# A nanobody against a PRC-barrel protein

The target is a PRC-barrel domain-containing protein from Sphaerobacter.

Target sequence: MSEHRADIHRGVPVVDSDGRGVGIVAGVREDDFLVHRLEACGIYIPKDAVARVESDRVVLSRGVTDIELERWPREMHWPISAGAGGADDFPS

Starting nanobody, numbered sequentially along the chain: QVQLQESGGGLVQAGGSLRLSCAASGRTFSIRFMGWFRQAPGTEREFVAAISWRDGITYYADSVKGRFTISIDKAKNTVYLQMNSLKPEDTAVYYCAAFARDSGGTLYLYWGQGTQVTVSS

A model of the two together, with the target as the first chain:
Amino acid sequence: MSEHRADIHRGVPVVDSDGRGVGIVAGVREDDFLVHRLEACGIYIPKDAVARVESDRVVLSRGVTDIELERWPREMHWPISAGAGGADDFPS
Amino acid sequence: QVQLQESGGGLVQAGGSLRLSCAASGRTFSIRFMGWFRQAPGTEREFVAAISWRDGITYYADSVKGRFTISIDKAKNTVYLQMNSLKPEDTAVYYCAAFARDSGGTLYLYWGQGTQVTVSS
Repeated sequence: MSEHRADIHRGVPVVDSDGRGVGIVAGVREDDFLVHRLEACGIYIPKDAVARVESDRVVLSRGVTDIELERWPREMHWPISAGAGGADDFPS
Repeated sequence: QVQLQESGGGLVQAGGSLRLSCAASGRTFSIRFMGWFRQAPGTEREFVAAISWRDGITYYADSVKGRFTISIDKAKNTVYLQMNSLKPEDTAVYYCAAFARDSGGTLYLYWGQGTQVTVSS
């Protein structure tokens, strides 16, 4: 039953398994959602990494350190005029 | 700790406007994100609007797009919600939320106490 993943909406805060802030939902796709991490580049988090969706936050099943180790796609930042190969990150 | 204090709620007729404010205070903190949620009696708390502190990127619930505007004053650690074209279904307690880093460097989600907005028909 995946009803909790269906409630993920743009603008909702995301916290890790320990209640630590991860970021804000910036977009939702079929199997994942984009999180704008507040001090790092955006990351696409799979919906099955969600432990639960509460009315005012998304709670992940992992801690922030573990999230950094996952190979989930990062958001590429394309300059509109540049075509391919723009700067891809705001790591940190 | 970070404390959030909402103000600006009240009673207004449908079609009217209100401006909510939420000021953050406390020892040694830095705000990364602020936003607004609301809760009407018998419902779950729902997202309204939010803004990232550094980049100013805004997020709105579909039900308020075009009517509500979120903004910030970084010098005052304050977020605002300008609510126009208010409808009776906007009646709720409005809660301020913030992601802020405390003195230990950990990012936490903080909540205000809420302010009542009542829109009469």

All structures and binding effects described here are computed predictions, not laboratory measurements.

## CDR2 and CDR3 at the target's strands

Trial 1 makes the CDR2 mutant Y59H, and predicted binding is greatly diminished. The binder's Y59 hydrogen-bonds to target H36, whereas the variant has no reliable pose. Histidine can also form hydrogen bonds, but it is shorter and may not span the gap. Y59 stays.

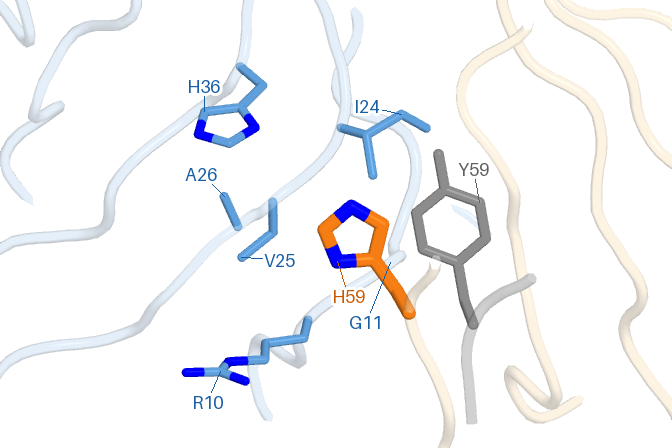
Y59H near target R10, I24 and H36, with the old side chain gray, the new one orange and target residues blue. The close-ups each come from a single predicted structure, whose polar contacts are dashed; the description keeps to bonds found in a majority of the models.

In trial 2, in the presence of F99E in CDR3, modelled binding appears much weaker. The binder's F99 rests against target P13, V15, G21, I24 and L38, a largely nonpolar patch. With glutamate, the complex cannot be placed with confidence, plausibly because covering this patch would strip water from a charge with no partner. The substitution is dropped.

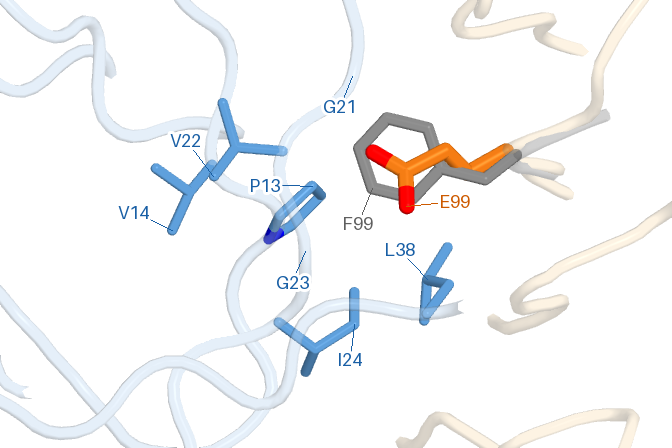
F99E, overlaid on the earlier pose, near target P13, G21, I24 and L38.

Trial 3 sets L107T, Y108S and L109E against the best design so far, still the starting one: predicted binding is far weaker. In the binder, L107 packs against target G21 and L38 and forms a backbone hydrogen bond with G21, Y108 grazes G19, and L109 lies on P13. The variant yields no trustworthy pose and is discarded. Making both leucines polar is a likely cause, but the substitutions cannot be judged separately.

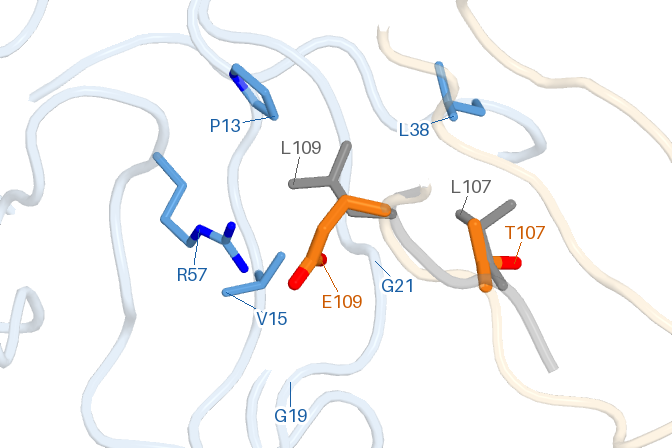
L107T and L109E, overlaid on the earlier pose, near target P13, V15, G21 and L38.

In trial 4, the predicted binding call for Y108R is a large gain. The tyrosine only brushes target G19, and the arginine has no persistent contact in this model. Elsewhere, binder R45 gains a backbone hydrogen bond to target S55 and binder F47 meets target V12, while binder L107 leaves target L38. A positive charge may suit this acidic target, though the local contacts do not explain so large an effect. Y108R is carried forward.

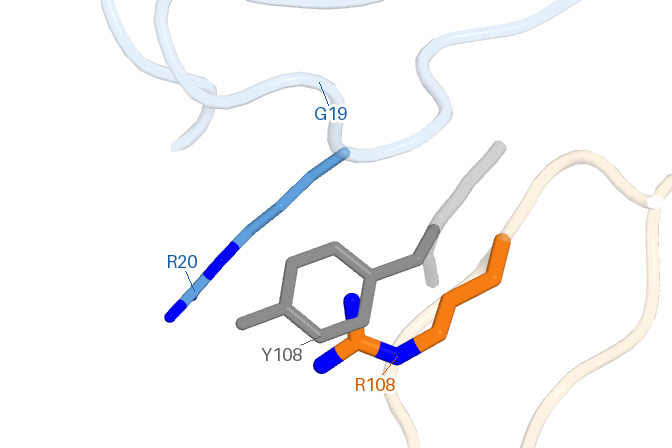
Y108R near target G19 and R20.

## The CDR2 loop

Trial 5 makes the mutant Y59L, and predicted binding is diminished. In the best design so far, binder Y59 lies against target R10, G11, I24 and A26 as well as hydrogen-bonding to H36. Leucine, with neither ring nor hydroxyl, holds none of these contacts. The pose shifts: binder L109 reaches target R57, but the framework loses contacts with target S55 and D56. In this setting the tyrosine seems to steady the binder, and it stays.

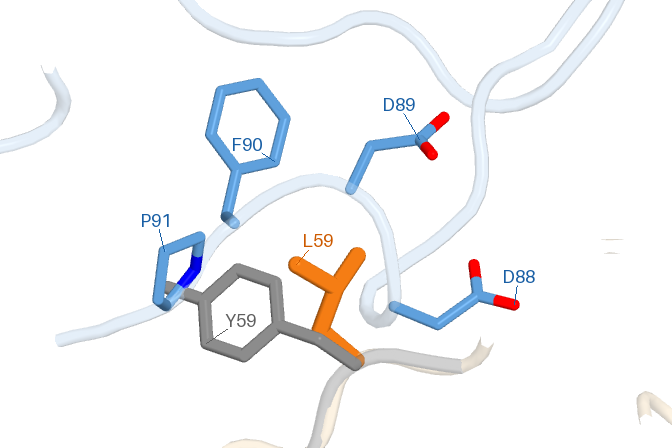
Y59L, with the earlier binder overlaid on the new pose, near target D88, D89, F90 and P91.

In trial 6, in the presence of S52N, computed binding appears much reduced. The binder's serine lightly touches target H36 and L38, and asparagine grazes only L38. The pose moves, returning binder L107 to L38 but undoing the R45 and F47 contacts gained in trial 4 and pulling binder Y59 off target G11. The polar amide may be awkward to accommodate here, and it is not kept.

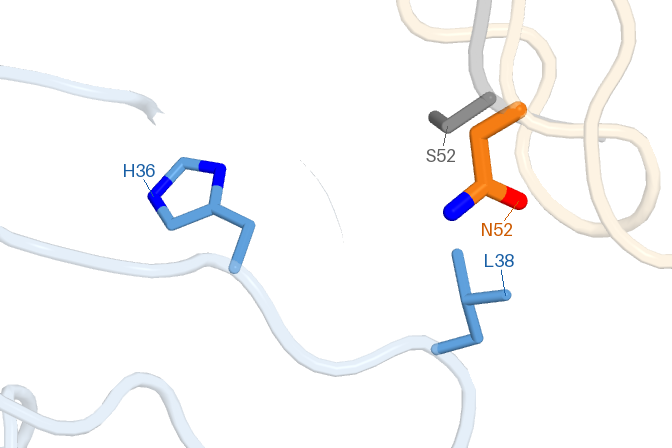
S52N near target H36 and L38.

Trial 7 compares D55G with the best design so far: predicted binding is weaker. The binder's D55 skims target H36 and W78, while glycine makes no lasting contact, and binder L109 picks up target R57. These small changes explain little, although glycine could make the loop more flexible and costlier to order. D55 stays.

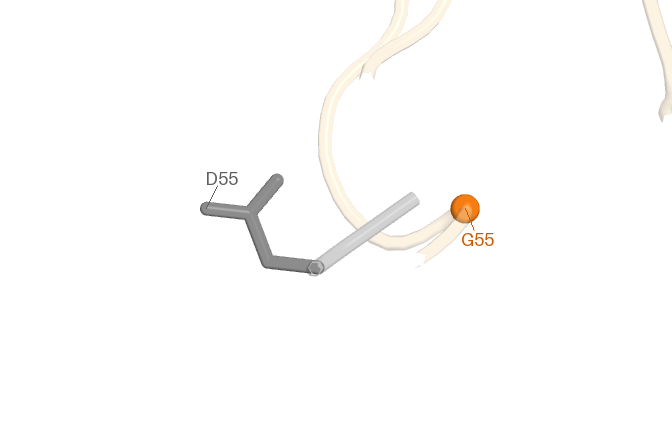
D55G, with the earlier binder overlaid on the new pose and no target residue close enough to draw.

## Contacts across the three loops

In trial 8, the predicted binding call for F29S, I57T and T106I together is a loss. Binder position 29, in CDR1, has no stable target contact with either residue. Threonine at 57 gives up the isoleucine's faint contacts with target H36, W78 and P79, while position 106 stays against target R20. Binder R45 also loses its packing on target D56. No single substitution can be blamed, and none is kept.

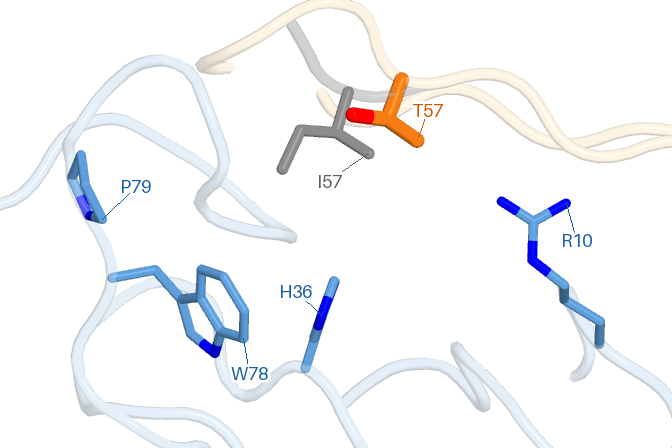
I57T near target R10, H36, W78 and P79.

Trial 9 makes the mutant L109F, and modelled binding is sharply diminished. Both side chains rest on target P13, but binder Y59 loses its packing on target R10, and binder F99 loses target L38. Binder K65 also comes close to R10, pairing two positive charges. The larger, rigid ring may disturb the fit across the interface even while keeping its own contact. Leucine stays.

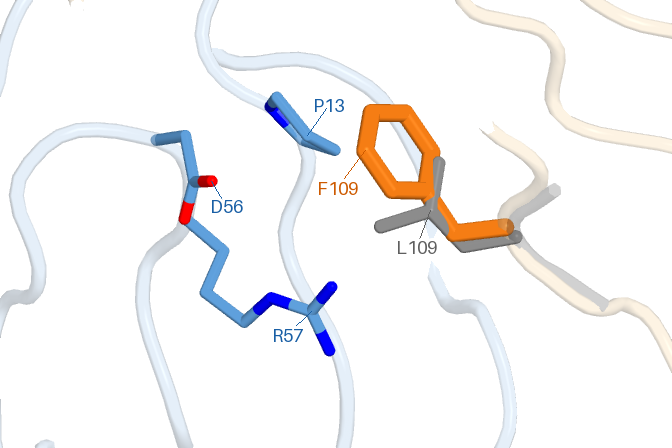
L109F near target P13, D56 and R57.

In trial 10, in the presence of F33E, L107G and L109I, predicted binding appears far poorer. In the binder, F33 covers target I24 and L38, L107 packs and hydrogen-bonds at G21, and L109 sits on P13. The variant has no dependable pose and is dropped. A charge on the nonpolar patch, a missing side chain at 107 and altered branching at 109 could each contribute.

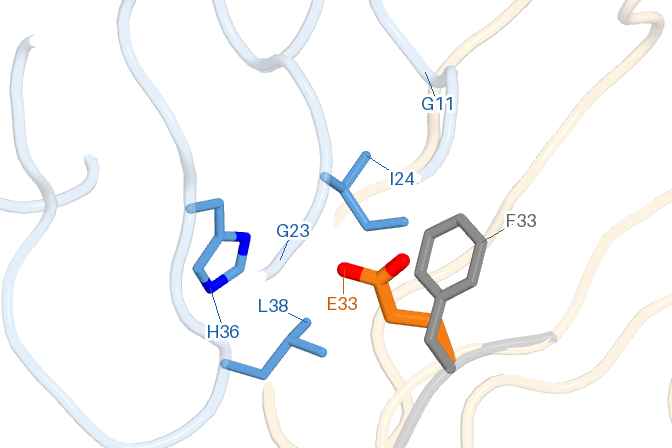
F33E, overlaid on the earlier pose, near target I24, H36 and L38.

Trial 11 weighs R32A against the best design so far: predicted binding is about equivalent. The binder's R32 packs on target L38 and E39 and forms a salt bridge with E39, whereas alanine retains only L38. Binder F33 gains target H36 and binder R54 gains L38, while binder F99 loses L38 and binder K65 nears the like-charged target R10. The salt bridge seems dispensable, perhaps because binder R101 also pairs with E39. With no clear gain, R32 stays.

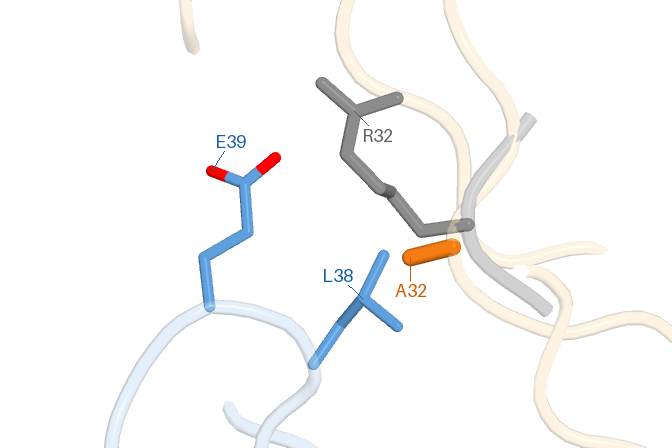
R32A near target L38 and E39.

## The surface from G11 to L38 and its edges

In trial 12, the predicted binding call for A50W, S52I and Y59L together is a gain. Where binder A50 hardly reaches target G11, tryptophan packs against G11, P13 and I24 and hydrogen-bonds to the G11 backbone. Binder I52 only grazes target L38, and binder L59 merely brushes R10 and I24, without the tyrosine's bond to H36.

The pose shifts. Binder F37 gains target V12, binder F47 gains target R10, and binder Y60 forms a backbone hydrogen bond to R10, while some packing on target E39, S55 and D56 is lost. Since Y59L alone is unfavorable in trial 5, its effect may depend on its neighbors: tryptophan could take over the tyrosine's role at G11 and I24. That remains an inference, as A50W is not tested alone. All three substitutions are carried forward.

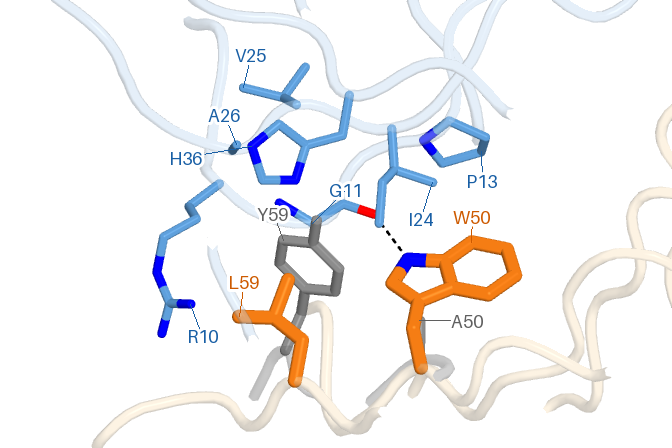
A50W and Y59L near target R10, G11, P13, I24 and H36.

Trial 13 makes the mutant L107I, and predicted binding is enhanced. The binder keeps its backbone hydrogen bond to target G21, but the side chain now packs against target L38 and E39 instead of G21. Binder F33 gains target W78, binder F99 trades target I24 for L38, and binder R32 leaves L38. Isoleucine branches closer to the backbone, which may suit both an extended conformation and the shape of this surface. L107I is carried forward.

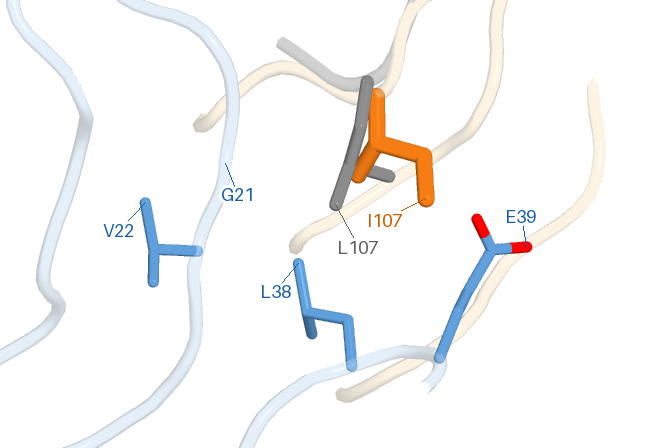
L107I near target G21, V22, L38 and E39.

In trial 14, in the presence of I57T, modelled binding appears essentially unaffected. The binder's I57 now rests on I80 in a target helix, and the smaller, more polar threonine lets that contact go. This peripheral packing seems to contribute little. The substitution is not adopted.

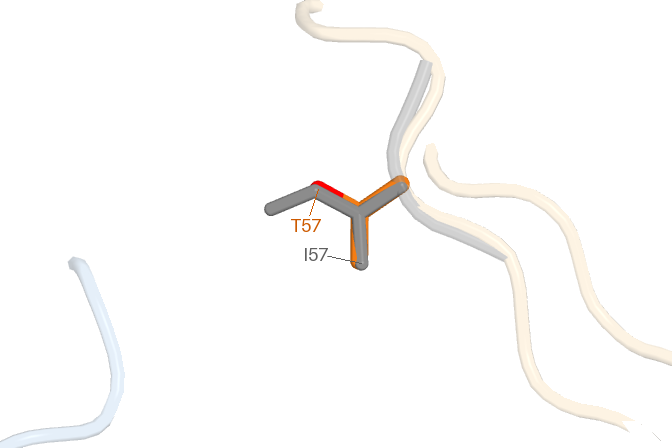
I57T, with the earlier binder overlaid on the new pose and no target residue near enough to show.

Trial 15 compares G56I with the best design so far: predicted binding is roughly equivalent. Neither residue engages the target consistently, although neighboring binder D55 gains a contact with target S81. The added side chain probably has nothing to pack against, and G56 stays.

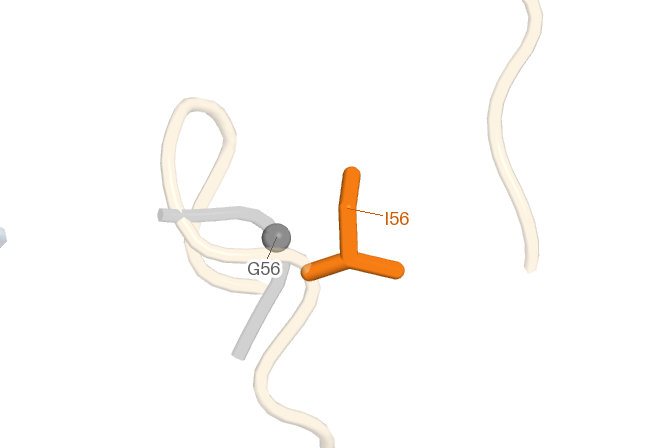
G56I, with no target residue within drawing range.

In trial 16, the predicted binding call for I52S is no real change. The binder's I52 lies against target W78 in the best design so far, and restoring serine removes that contact. This suggests that the gain in trial 12 owes little to isoleucine. The best design so far nevertheless keeps I52.

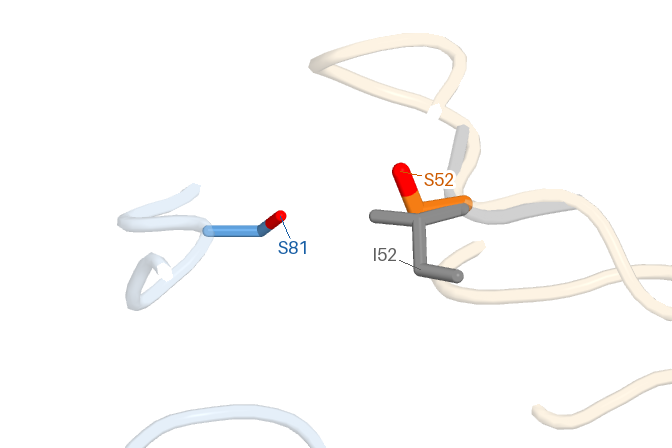
I52S, with the earlier binder overlaid on the new pose, near target S81.

Trial 17 makes the mutant T106V, and predicted binding is preserved. Both binder residues pack against target R20. Valine has nearly the shape of threonine without its hydroxyl, so that group appears unimportant here. T106 stays.

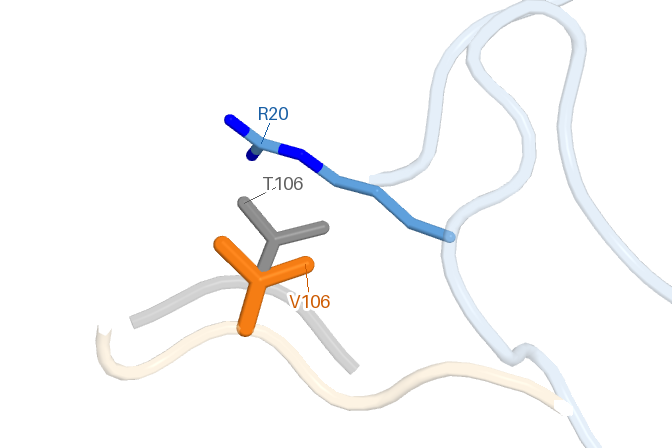
T106V beside target R20.

In trial 18, in the presence of R32K, F99W and I107R, computed binding appears greatly diminished. Beforehand, binder R32 pairs with target E39, binder F99 covers target P13, G21, G23 and L38, and binder I107 bonds to G21 while packing on L38 and E39. The variant cannot be posed reliably and is rejected. Since position 32 tolerates alanine in trial 11, extra bulk at 99 or charge at 107 is the likelier cause, though neither is isolated.

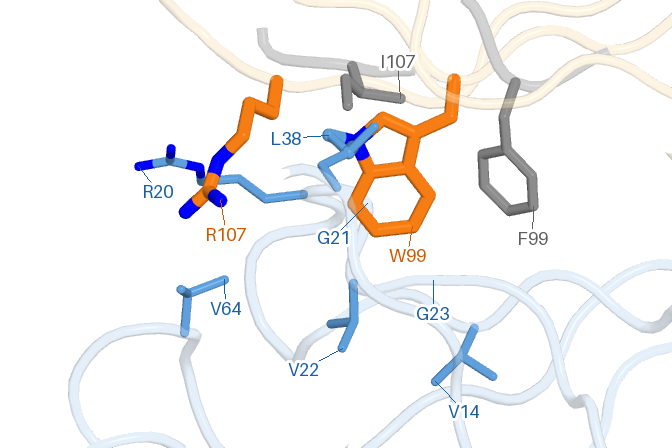
F99W and I107R near target R20, G21, G23 and L38.

## The whole interface

The best design overall comes from trial 13 and carries A50W, S52I, Y59L, L107I and Y108R. Its interface is modelled with confidence, and its predicted binding is far better than that of the starting design.

Final sequence: QVQLQESGGGLVQAGGSLRLSCAASGRTFSIRFMGWFRQAPGTEREFVAWIIWRDGITLYADSVKGRFTISIDKAKNTVYLQMNSLKPEDTAVYYCAAFARDSGGTIRLYWGQGTQVTVSS

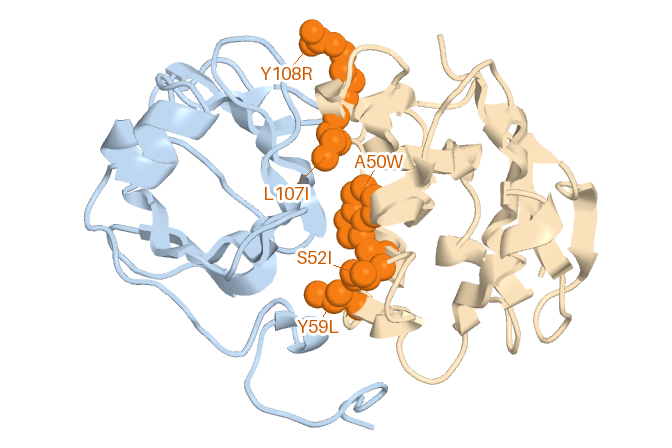
The final complex, with the target pale blue, the binder pale orange and side chains that differ from the start as orange spheres.

The predictions favor a binder that covers the target's nonpolar surface around P13, I24 and L38 with well-fitted hydrophobic side chains: F33, W50, F99, I107 and L109. Hydrogen bonds complete the fit, from binder W50 to the target G11 backbone, from the binder I107 backbone to G21, and from the binder Y60 backbone to R10. At position 59, they favor tyrosine when position 50 is alanine, and accept leucine alongside W50 and I52.

Around this core, they favor arginine at binder position 108, which in the final model hydrogen-bonds to the target D18 backbone. Binder R32 and R101 pair with target E39, and binder D62 with target R10, although R32 appears replaceable. Binder positions 52, 56, 57 and 106 tolerate the substitutions tried singly in the final design.

The predictions disfavor a charge at 99 and an aromatic ring at 109, as well as histidine at 59, asparagine at 52 and glycine at 55 in the designs where they are tried. Combinations that put polar or charged residues at 33, 107 or 109 also fare poorly. Above all, they favor keeping the core nonpolar and matching its shape, since a larger hydrophobic side chain does not always fit better.